# Editing a minibinder against a phosphopantetheinyl transferase domain

Our target was a 4'-phosphopantetheinyl transferase domain-containing protein from Pseudonocardiaceae.

Here is its sequence, possibly one domain of the protein: MFTRTRIVRVAAGIWVATGPLPRGMRESAAAWRLLRRLLRVVVPSAAADDVVTHPGGKPYLRGHRELGISVSHDRGAVAACVGVDRAVGVDVQVPDGSLERAWAWTVREALVKTTGEGLAGRPWDIDVPPGRGSGTWRSCHWVSLRGRSSIPVSYAYRKEAR

And here is the starting 74-residue minibinder: DDDDERRFRRRVRELEDFLDRIEEEVDEDDEEIFFFVERYWRRKVGDFSSEEQIRRFRREVERIFDDVRRRRRR

Predicted complex (target, then binder):
């Protein structure tokens, strides 16, 4: 389980934050609070902006459409991701069985969140080779935070097509 | 209003019953797909606020398992 909040610049223009669930807070609320904390570091003017949901469920910031955002939570672990001029997705999964299965699923989830497709993206069909730390799928690049996170966390972003 | 909230909760229960029926029907080879769909639902249900969101999700799940059933019949 995460014991403290961490914020890491994982690539040019892309930051990931992870952290524990604060006592007494719902997981979804904690994930959004973490995103706002991340925004205060990266783009302070965006930290209080309204979060709006596209019809397909992908969130965006009303006044900062150029910022890709994503949040994730699972059983007391929360994650957030911000991409400047990039669509992004992040996923965290506390293993409930195979550790390698959890890593693979964080990649699949992060990818379909990046595209905004969700289940329509058929994440179960995305090939994630066991033990692999990064890769590409369609127009997206993905990275697993192996060796940098004790709980499976992966992020994804659209390649430089913006 | 109370009627809107009651209808919403009913739709949630109906969707969960629908997922339970799929779980009972799904073949061992397709259990991974069901696990993904159920996990997705559990993590998203707290973000849903309208009957339309539930209907859209249900239609998507129906498409997924209609496709699964077609593949198994081949």

The site on the target combined a hydrophobic patch, made of W105, L119, A120, P123 and W124, with a polar region around H73, D74, R75, D91 and Q93. The binder faced it with its second and third helices.

Every structure and outcome here came from computation rather than measurement. Each variant was compared with its parent, the best design up to that point.

## I33F+V37L+R39N+R71W

We begin on binder helix 2, where I33 rested on target W124, V37 touched target L119, and R39 hydrogen-bonded to the backbone of target V92. On helix 3, R71 sat near a like charge, target R122.

Introduced together, these edits gave a predicted affinity that was severely compromised. No reliable binding mode emerged. Larger side chains may have crowded the hydrophobic patch, though no single edit could be blamed.

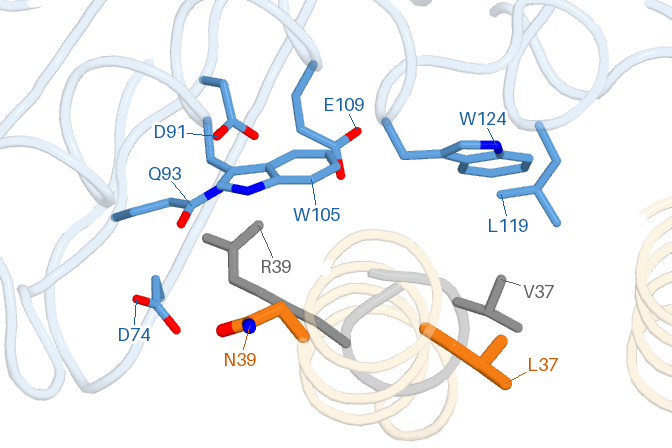
R39N and V37L near target Q93, L119 and W124, with old side chains gray, new ones orange and target residues blue. Throughout, dashed lines are the polar contacts of just the one model drawn; the text counts only contacts that most of the models share.

## I33T+R39Y

Here a small polar threonine replaced binder I33 against target W124, and tyrosine replaced the arginine that reached target V92 and Q93.

In the presence of this pair, modelled binding appeared greatly diminished. The binder's placement became uncertain, so contacts could not tell us why.

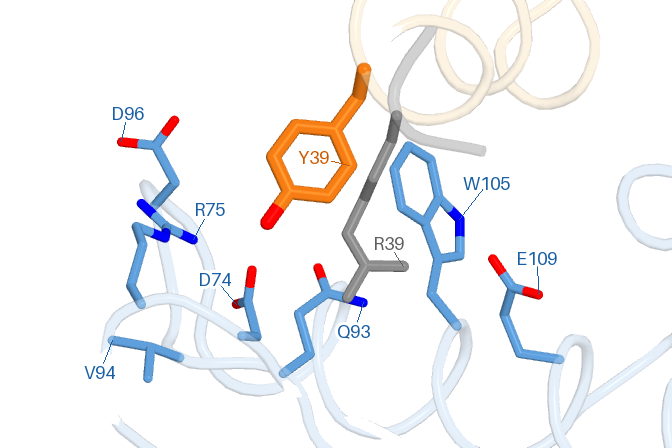
R39Y, laid onto the parent's pose, near target D74, Q93 and W105.

## I33T+E60Q

The same edit beside target W124 now came with an amide in place of binder E60, which lay against target A120.

Under this variant, interaction was predicted to be disfavoured. Binder T33 still met target W124, but Q60 only grazed target E117, L119 and A120. Binder E32 lost its hydrogen bond to target W105, while R39 gained one to target Q93. Looser packing may have outweighed that gain.

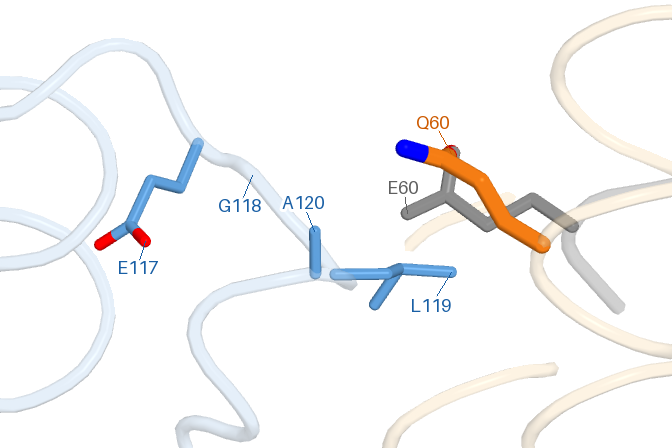
E60Q beside target E117, L119 and A120.

## I64F+D67N

On binder helix 3, I64 nestled against target L119 and W124, and D67 formed a salt bridge with target R122.

Swapping in phenylalanine and asparagine gave a far poorer computed affinity. There was no dependable pose to inspect. The rigid ring may have fitted badly, the lost charge may have mattered, or both.

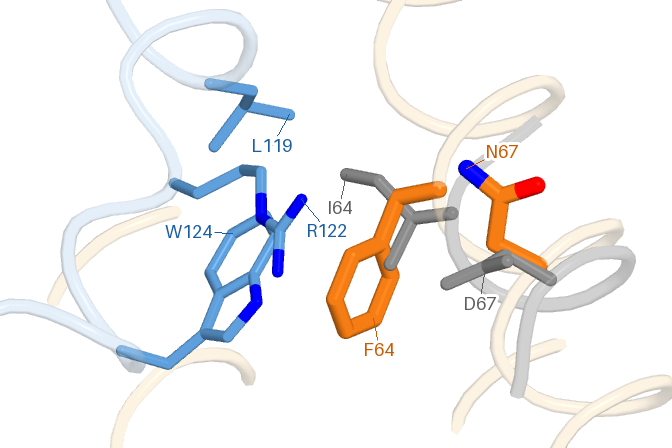
I64F and D67N with target L119, R122 and W124.

## F36A+V37A+E60R+E62D

Binder F36 lay at the heart of the interface, against target W105, R108, E109, P123 and W124. V37 touched target L119 and E60 touched target A120, while E62 had no lasting partner.

With these edits present, predicted binding appeared sharply reduced, and the complex was poorly defined. Alanines would remove much of helix 2's hydrophobic face, a plausible cause, although the charge reversal could have contributed.

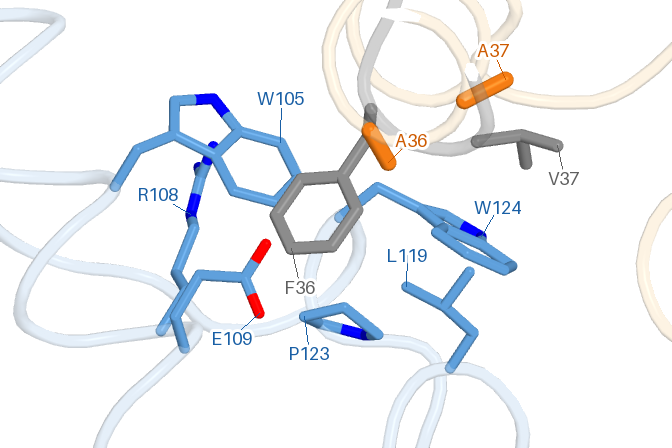
F36A and V37A among target W105, L119, P123 and W124.

## F35L+F36M+R39E+R43K

These edits all fell on binder helix 2. F35 leaned on target W105, and F36 lay against target W105 and W124. R39 and R43 hydrogen-bonded to the target backbone at V92 and H73 respectively, and R43 also paired with target D91.

Under this variant, interaction was predicted to be favoured, and it became the parent. Binder M36 kept most of the ring's contacts, while L35 only brushed target W105. E39 hydrogen-bonded to target Q93, despite the like charge of target D74 nearby. K43 kept the salt bridge and hydrogen-bonded to target Q93 and the V92 backbone.

Elsewhere, binder R42 paired with target D74 and D47 bonded to target H73, though E32 let go of target W105. The richer polar network probably helped, but the credit belongs to the set.

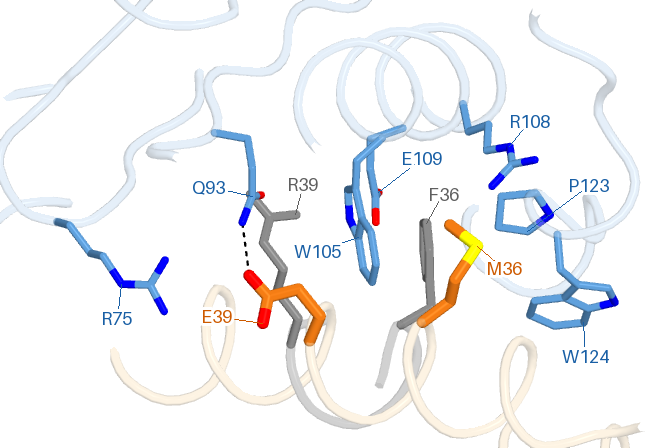
F36M and R39E with target R75, Q93, W105 and W124.

## E24R+E39R+E60Q+D67E

Binder E39, close to target D74 and Q93, went back to arginine. E60 had touched target A120, D67 had paired with target R122, and E24 on helix 1 had no steady contact.

Introduced into the parent, these edits left predicted affinity roughly conserved, and they were not kept. Binder R39 formed a salt bridge with target D74, Q60 met target L119, and E67 preserved the pairing with target R122. However, binder K43 and D47 lost hydrogen bonds to target Q93 and H73, so gains and losses may have cancelled.

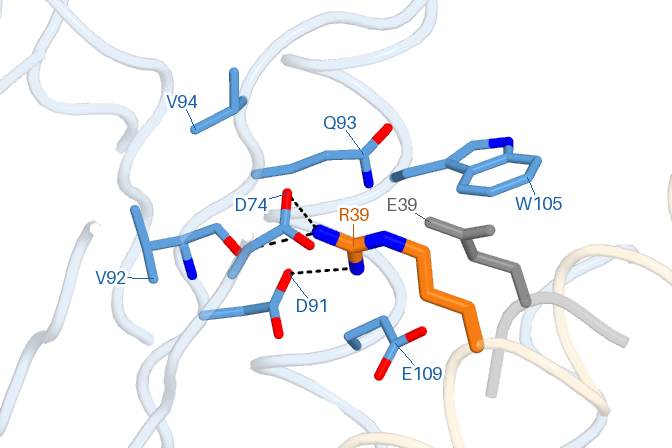
E39R near target D74, Q93 and W105.

## Y40I+S49E+R74Q

Binder Y40, on helix 2, lay against target E109 and L119. The binder's loop residues S49 and R74 made no lasting contact.

In the presence of these edits, modelled binding appeared enhanced, and this variant became the parent. Binder I40 kept the tyrosine's partners, V37 shifted from target L119 to W124, E39 settled against target Q93, and K43 gained a salt bridge to target E109. A smaller hydrophobic side chain perhaps let the helix seat better. The loop edits stayed out of contact, but their added negative charge could also have counted.

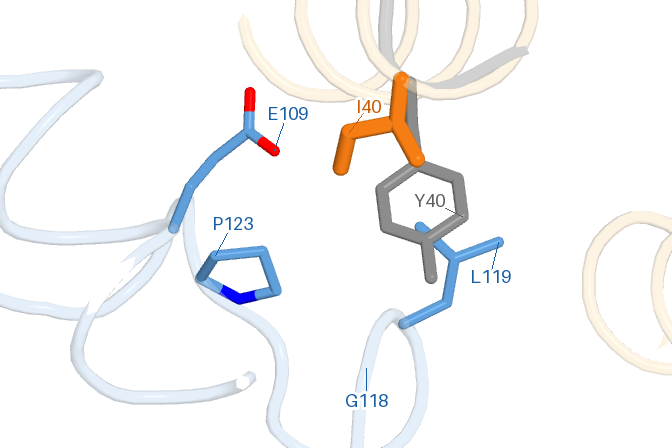
Y40I beside target E109, L119 and P123.

## I33T+R63E+R73A

Threonine again replaced binder I33 at target W124, now with edits to two helix 3 arginines that had no steady partner on the target.

Under this variant, interaction was expected to be strongly disfavoured. Yet T33 still touched target W124, and the other two positions remained free. The contacts did not explain the drop.

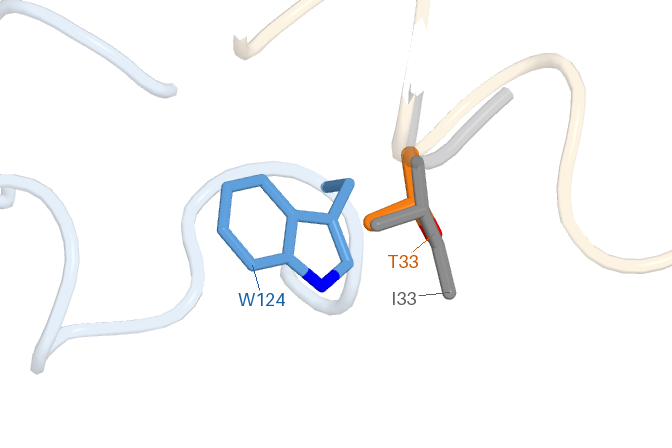
I33T next to target W124.

## M36Y+G46Y+D47H+R56L

Binder M36 lay against target W105, R108, P123 and W124, and G46 skimmed target R26 and S28. D47 hydrogen-bonded to target H73, and R56 to the backbone of target P55.

Together, the edits gave a predicted affinity that was badly compromised, with no trustworthy pose. Tyrosines may have been too bulky for these positions, and leucine's side chain could not supply arginine's hydrogen bond.

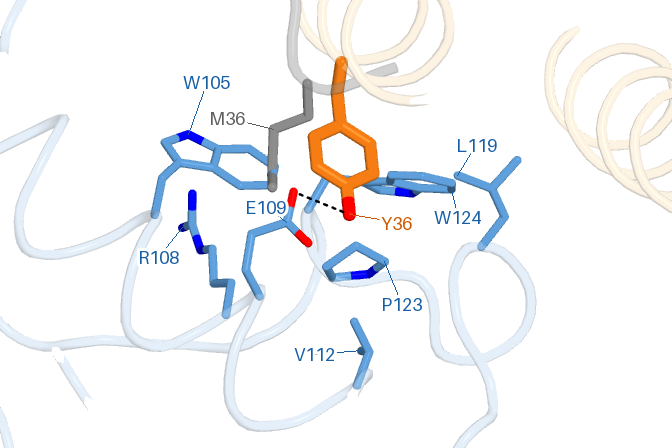
M36Y among target W105, R108, P123 and W124.

## I33V+L35Y

Each of these binder positions rested on a target tryptophan, I33 on W124 and L35 on W105.

With valine and tyrosine there, computed binding appeared much diminished. Both contacts survived, and Y35 also reached target R101. But binder E39 no longer lay against target Q93, and K43 lost its salt bridge to target E109, suggesting a shift of the helix that cost more than the new contact returned.

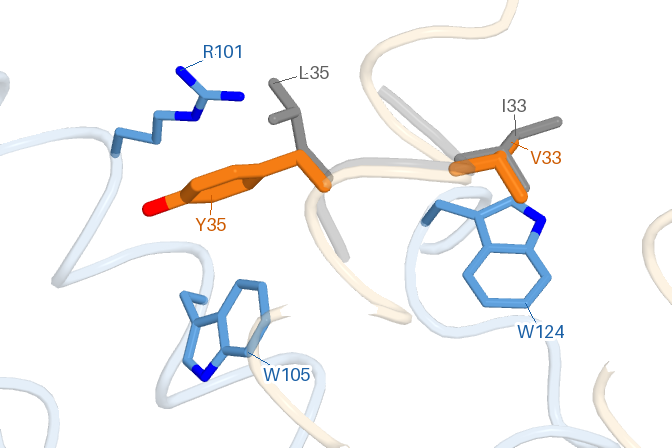
L35Y and I33V with target R101, W105 and W124.

## E23R+I33T

This variant combined threonine at binder I33, the neighbour of target W124, with a charge reversal at E23, which lay out of contact on helix 1.

Under these edits, interaction was predicted to be essentially unaffected, and the parent stayed. T33 kept its contact, while binder L35 slipped off target W105. So threonine could be tolerated here, and the earlier losses with it may have depended on the accompanying edits.

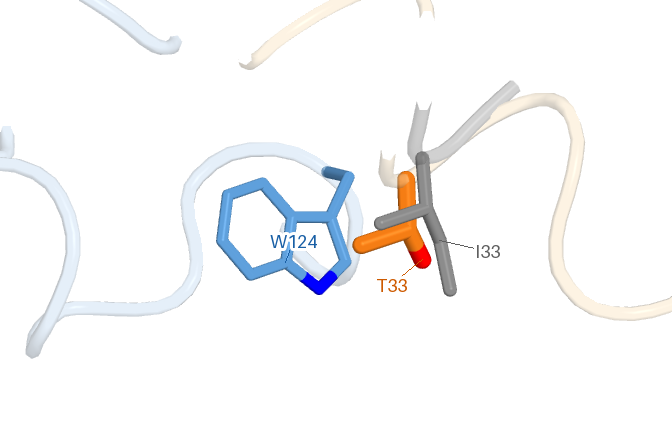
I33T and target W124.

## R42M+F57Y

Binder R42, on helix 2, formed a salt bridge with target D74 while sitting near target R75. F57, on helix 3, touched target L119.

Once introduced, the pair gave a far lower expected affinity, and the binder could not be placed with confidence. Methionine cannot form that bridge, and a hydroxyl may be unwelcome beside leucine. Either could have been responsible.

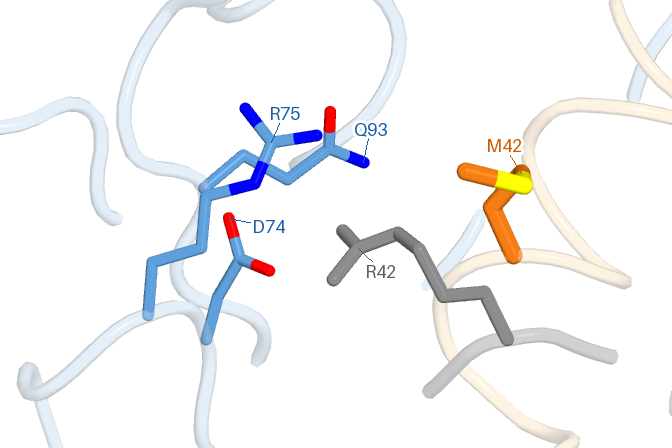
R42M near target D74, R75 and Q93.

## E32R+I33L+D47T+I64L

Binder E32 paired with target R101 and R108 and hydrogen-bonded to target W105. D47 bonded to target H73, and both isoleucines touched target W124, with I64 also on target L119.

In the presence of these edits, predicted binding appeared greatly weakened. No convincing pose was found. An arginine facing two target arginines was a likely source of repulsion, though it was not tested alone.

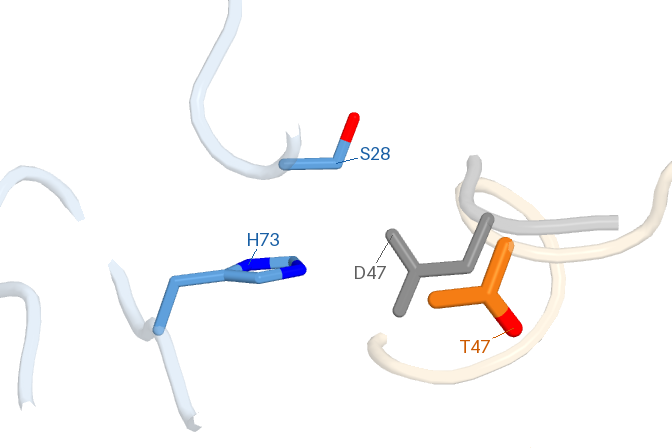
D47T, laid onto the parent's pose, with target S28 and H73.

## E32V+E39K+I40Y+D47L

Three binder acids were replaced here: E32, paired with target R101 and R108; E39, bonded to target Q93; and D47, bonded to target H73. I40, against target E109 and L119, returned to tyrosine.

Under this variant, modelled interaction was heavily disfavoured. Binder V32 made no lasting contact, Y40 lay on target G118 and L119, and L47 moved to target W32 and V71. K39 paired with target D96 but approached the positive target R75. Binder R42 lost its bridge to target D74, and K43 its hydrogen bond to target Q93. The new contacts apparently could not replace the polar network.

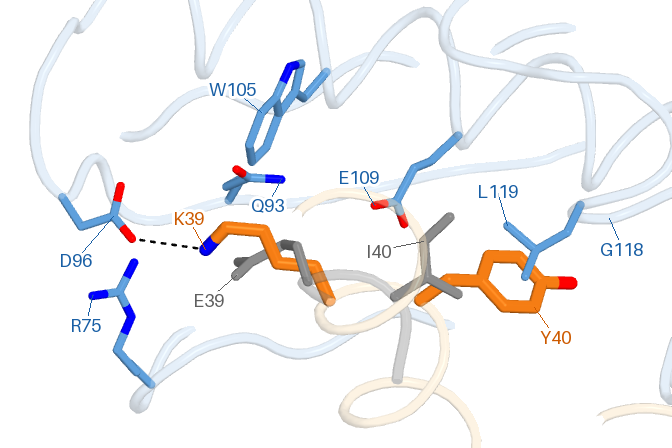
E39K and I40Y with target R75, D96, W105 and L119.

## E39D+I40N+R56P+E60D

Binder E39 reached target Q93 and W105, I40 and E60 both touched target L119, and R56 held the backbone of target P55.

Introduced together, these edits gave a severely compromised predicted affinity and no well-defined complex. Shorter acids may have fallen short of their partners, asparagine suits a leucine surface poorly, and proline could have disrupted helix 3.

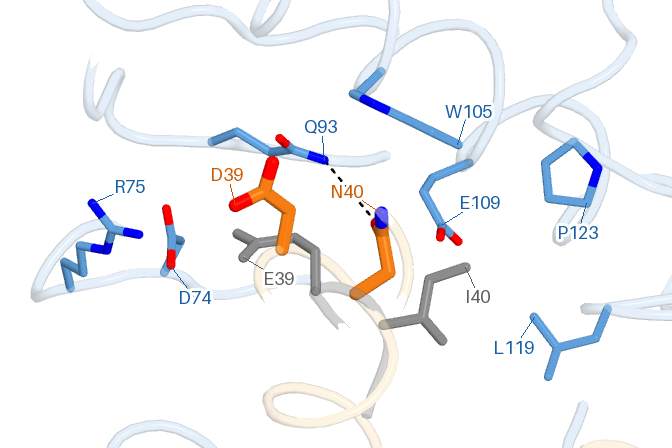
E39D and I40N near target Q93, W105, E109 and L119.

## L15M+R72N

Neither binder L15, on helix 1, nor R72, on helix 3, made steady contact with the target.

In the presence of these edits, computed binding appeared enhanced, and both were kept. The new side chains had no steady target partners either, so direct contacts did not explain the gain. An effect on the binder's own packing or charge was possible.

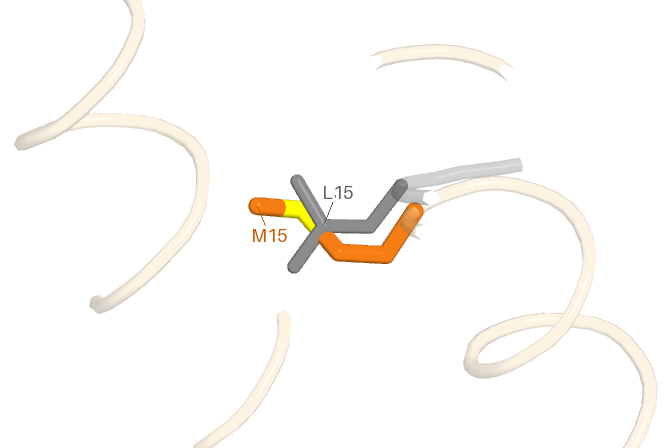
L15M, with no target residue close enough to be drawn.

## The accumulated edits

That last variant was the best overall, predicted to bind far better than the start, with a confidently modelled interface. It carried L15M+F35L+F36M+R39E+Y40I+R43K+S49E+R72N+R74Q.

Here is its sequence: DDDDERRFRRRVREMEDFLDRIEEEVDEDDEEIFLMVEEIWRKKVGDFESEEQIRRFRREVERIFDDVRRRNRQ

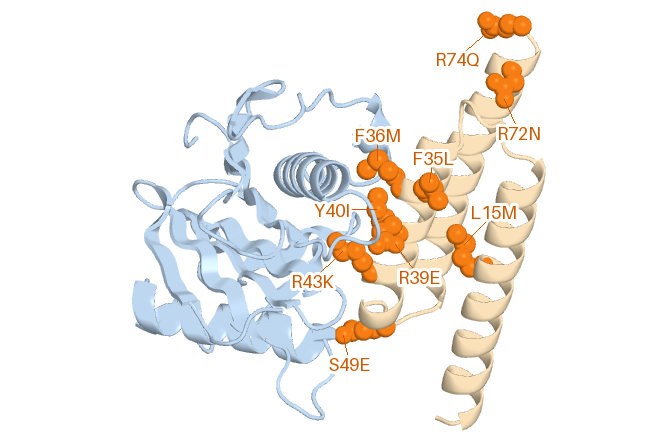
The whole final complex, with the target pale blue, the binder pale orange and side chains that differ from the start as orange spheres.

## What this target wants from a binder

Over target W105, L119, P123 and W124, the predictions favoured a hydrophobic face of mostly medium-sized side chains: binder I33, M36, V37, I40 and I64, joined by F57. Position 33 accepted threonine in one setting.

Around that face, they favoured well-placed charges. That meant an acid at binder 32 for target R108, arginine at 42 for target D74, and lysine at 43 for target D91, Q93 and the V92 backbone. Binder D47 and R56 supplied hydrogen bonds to target H73 and the P55 backbone. Position 39 suited a long polar side chain, with glutamate reaching target R75 and Q93 in the final model and arginine tolerated in another combination.

The predictions disfavoured variants that cut the hydrophobic face back to alanine, put new aromatic rings at 33 or 64 or tyrosine at 35 or 36, removed the charges at 32, 42 or 47, or placed proline in helix 3. Because edits always came in groups, each of these preferences is an inference about that position.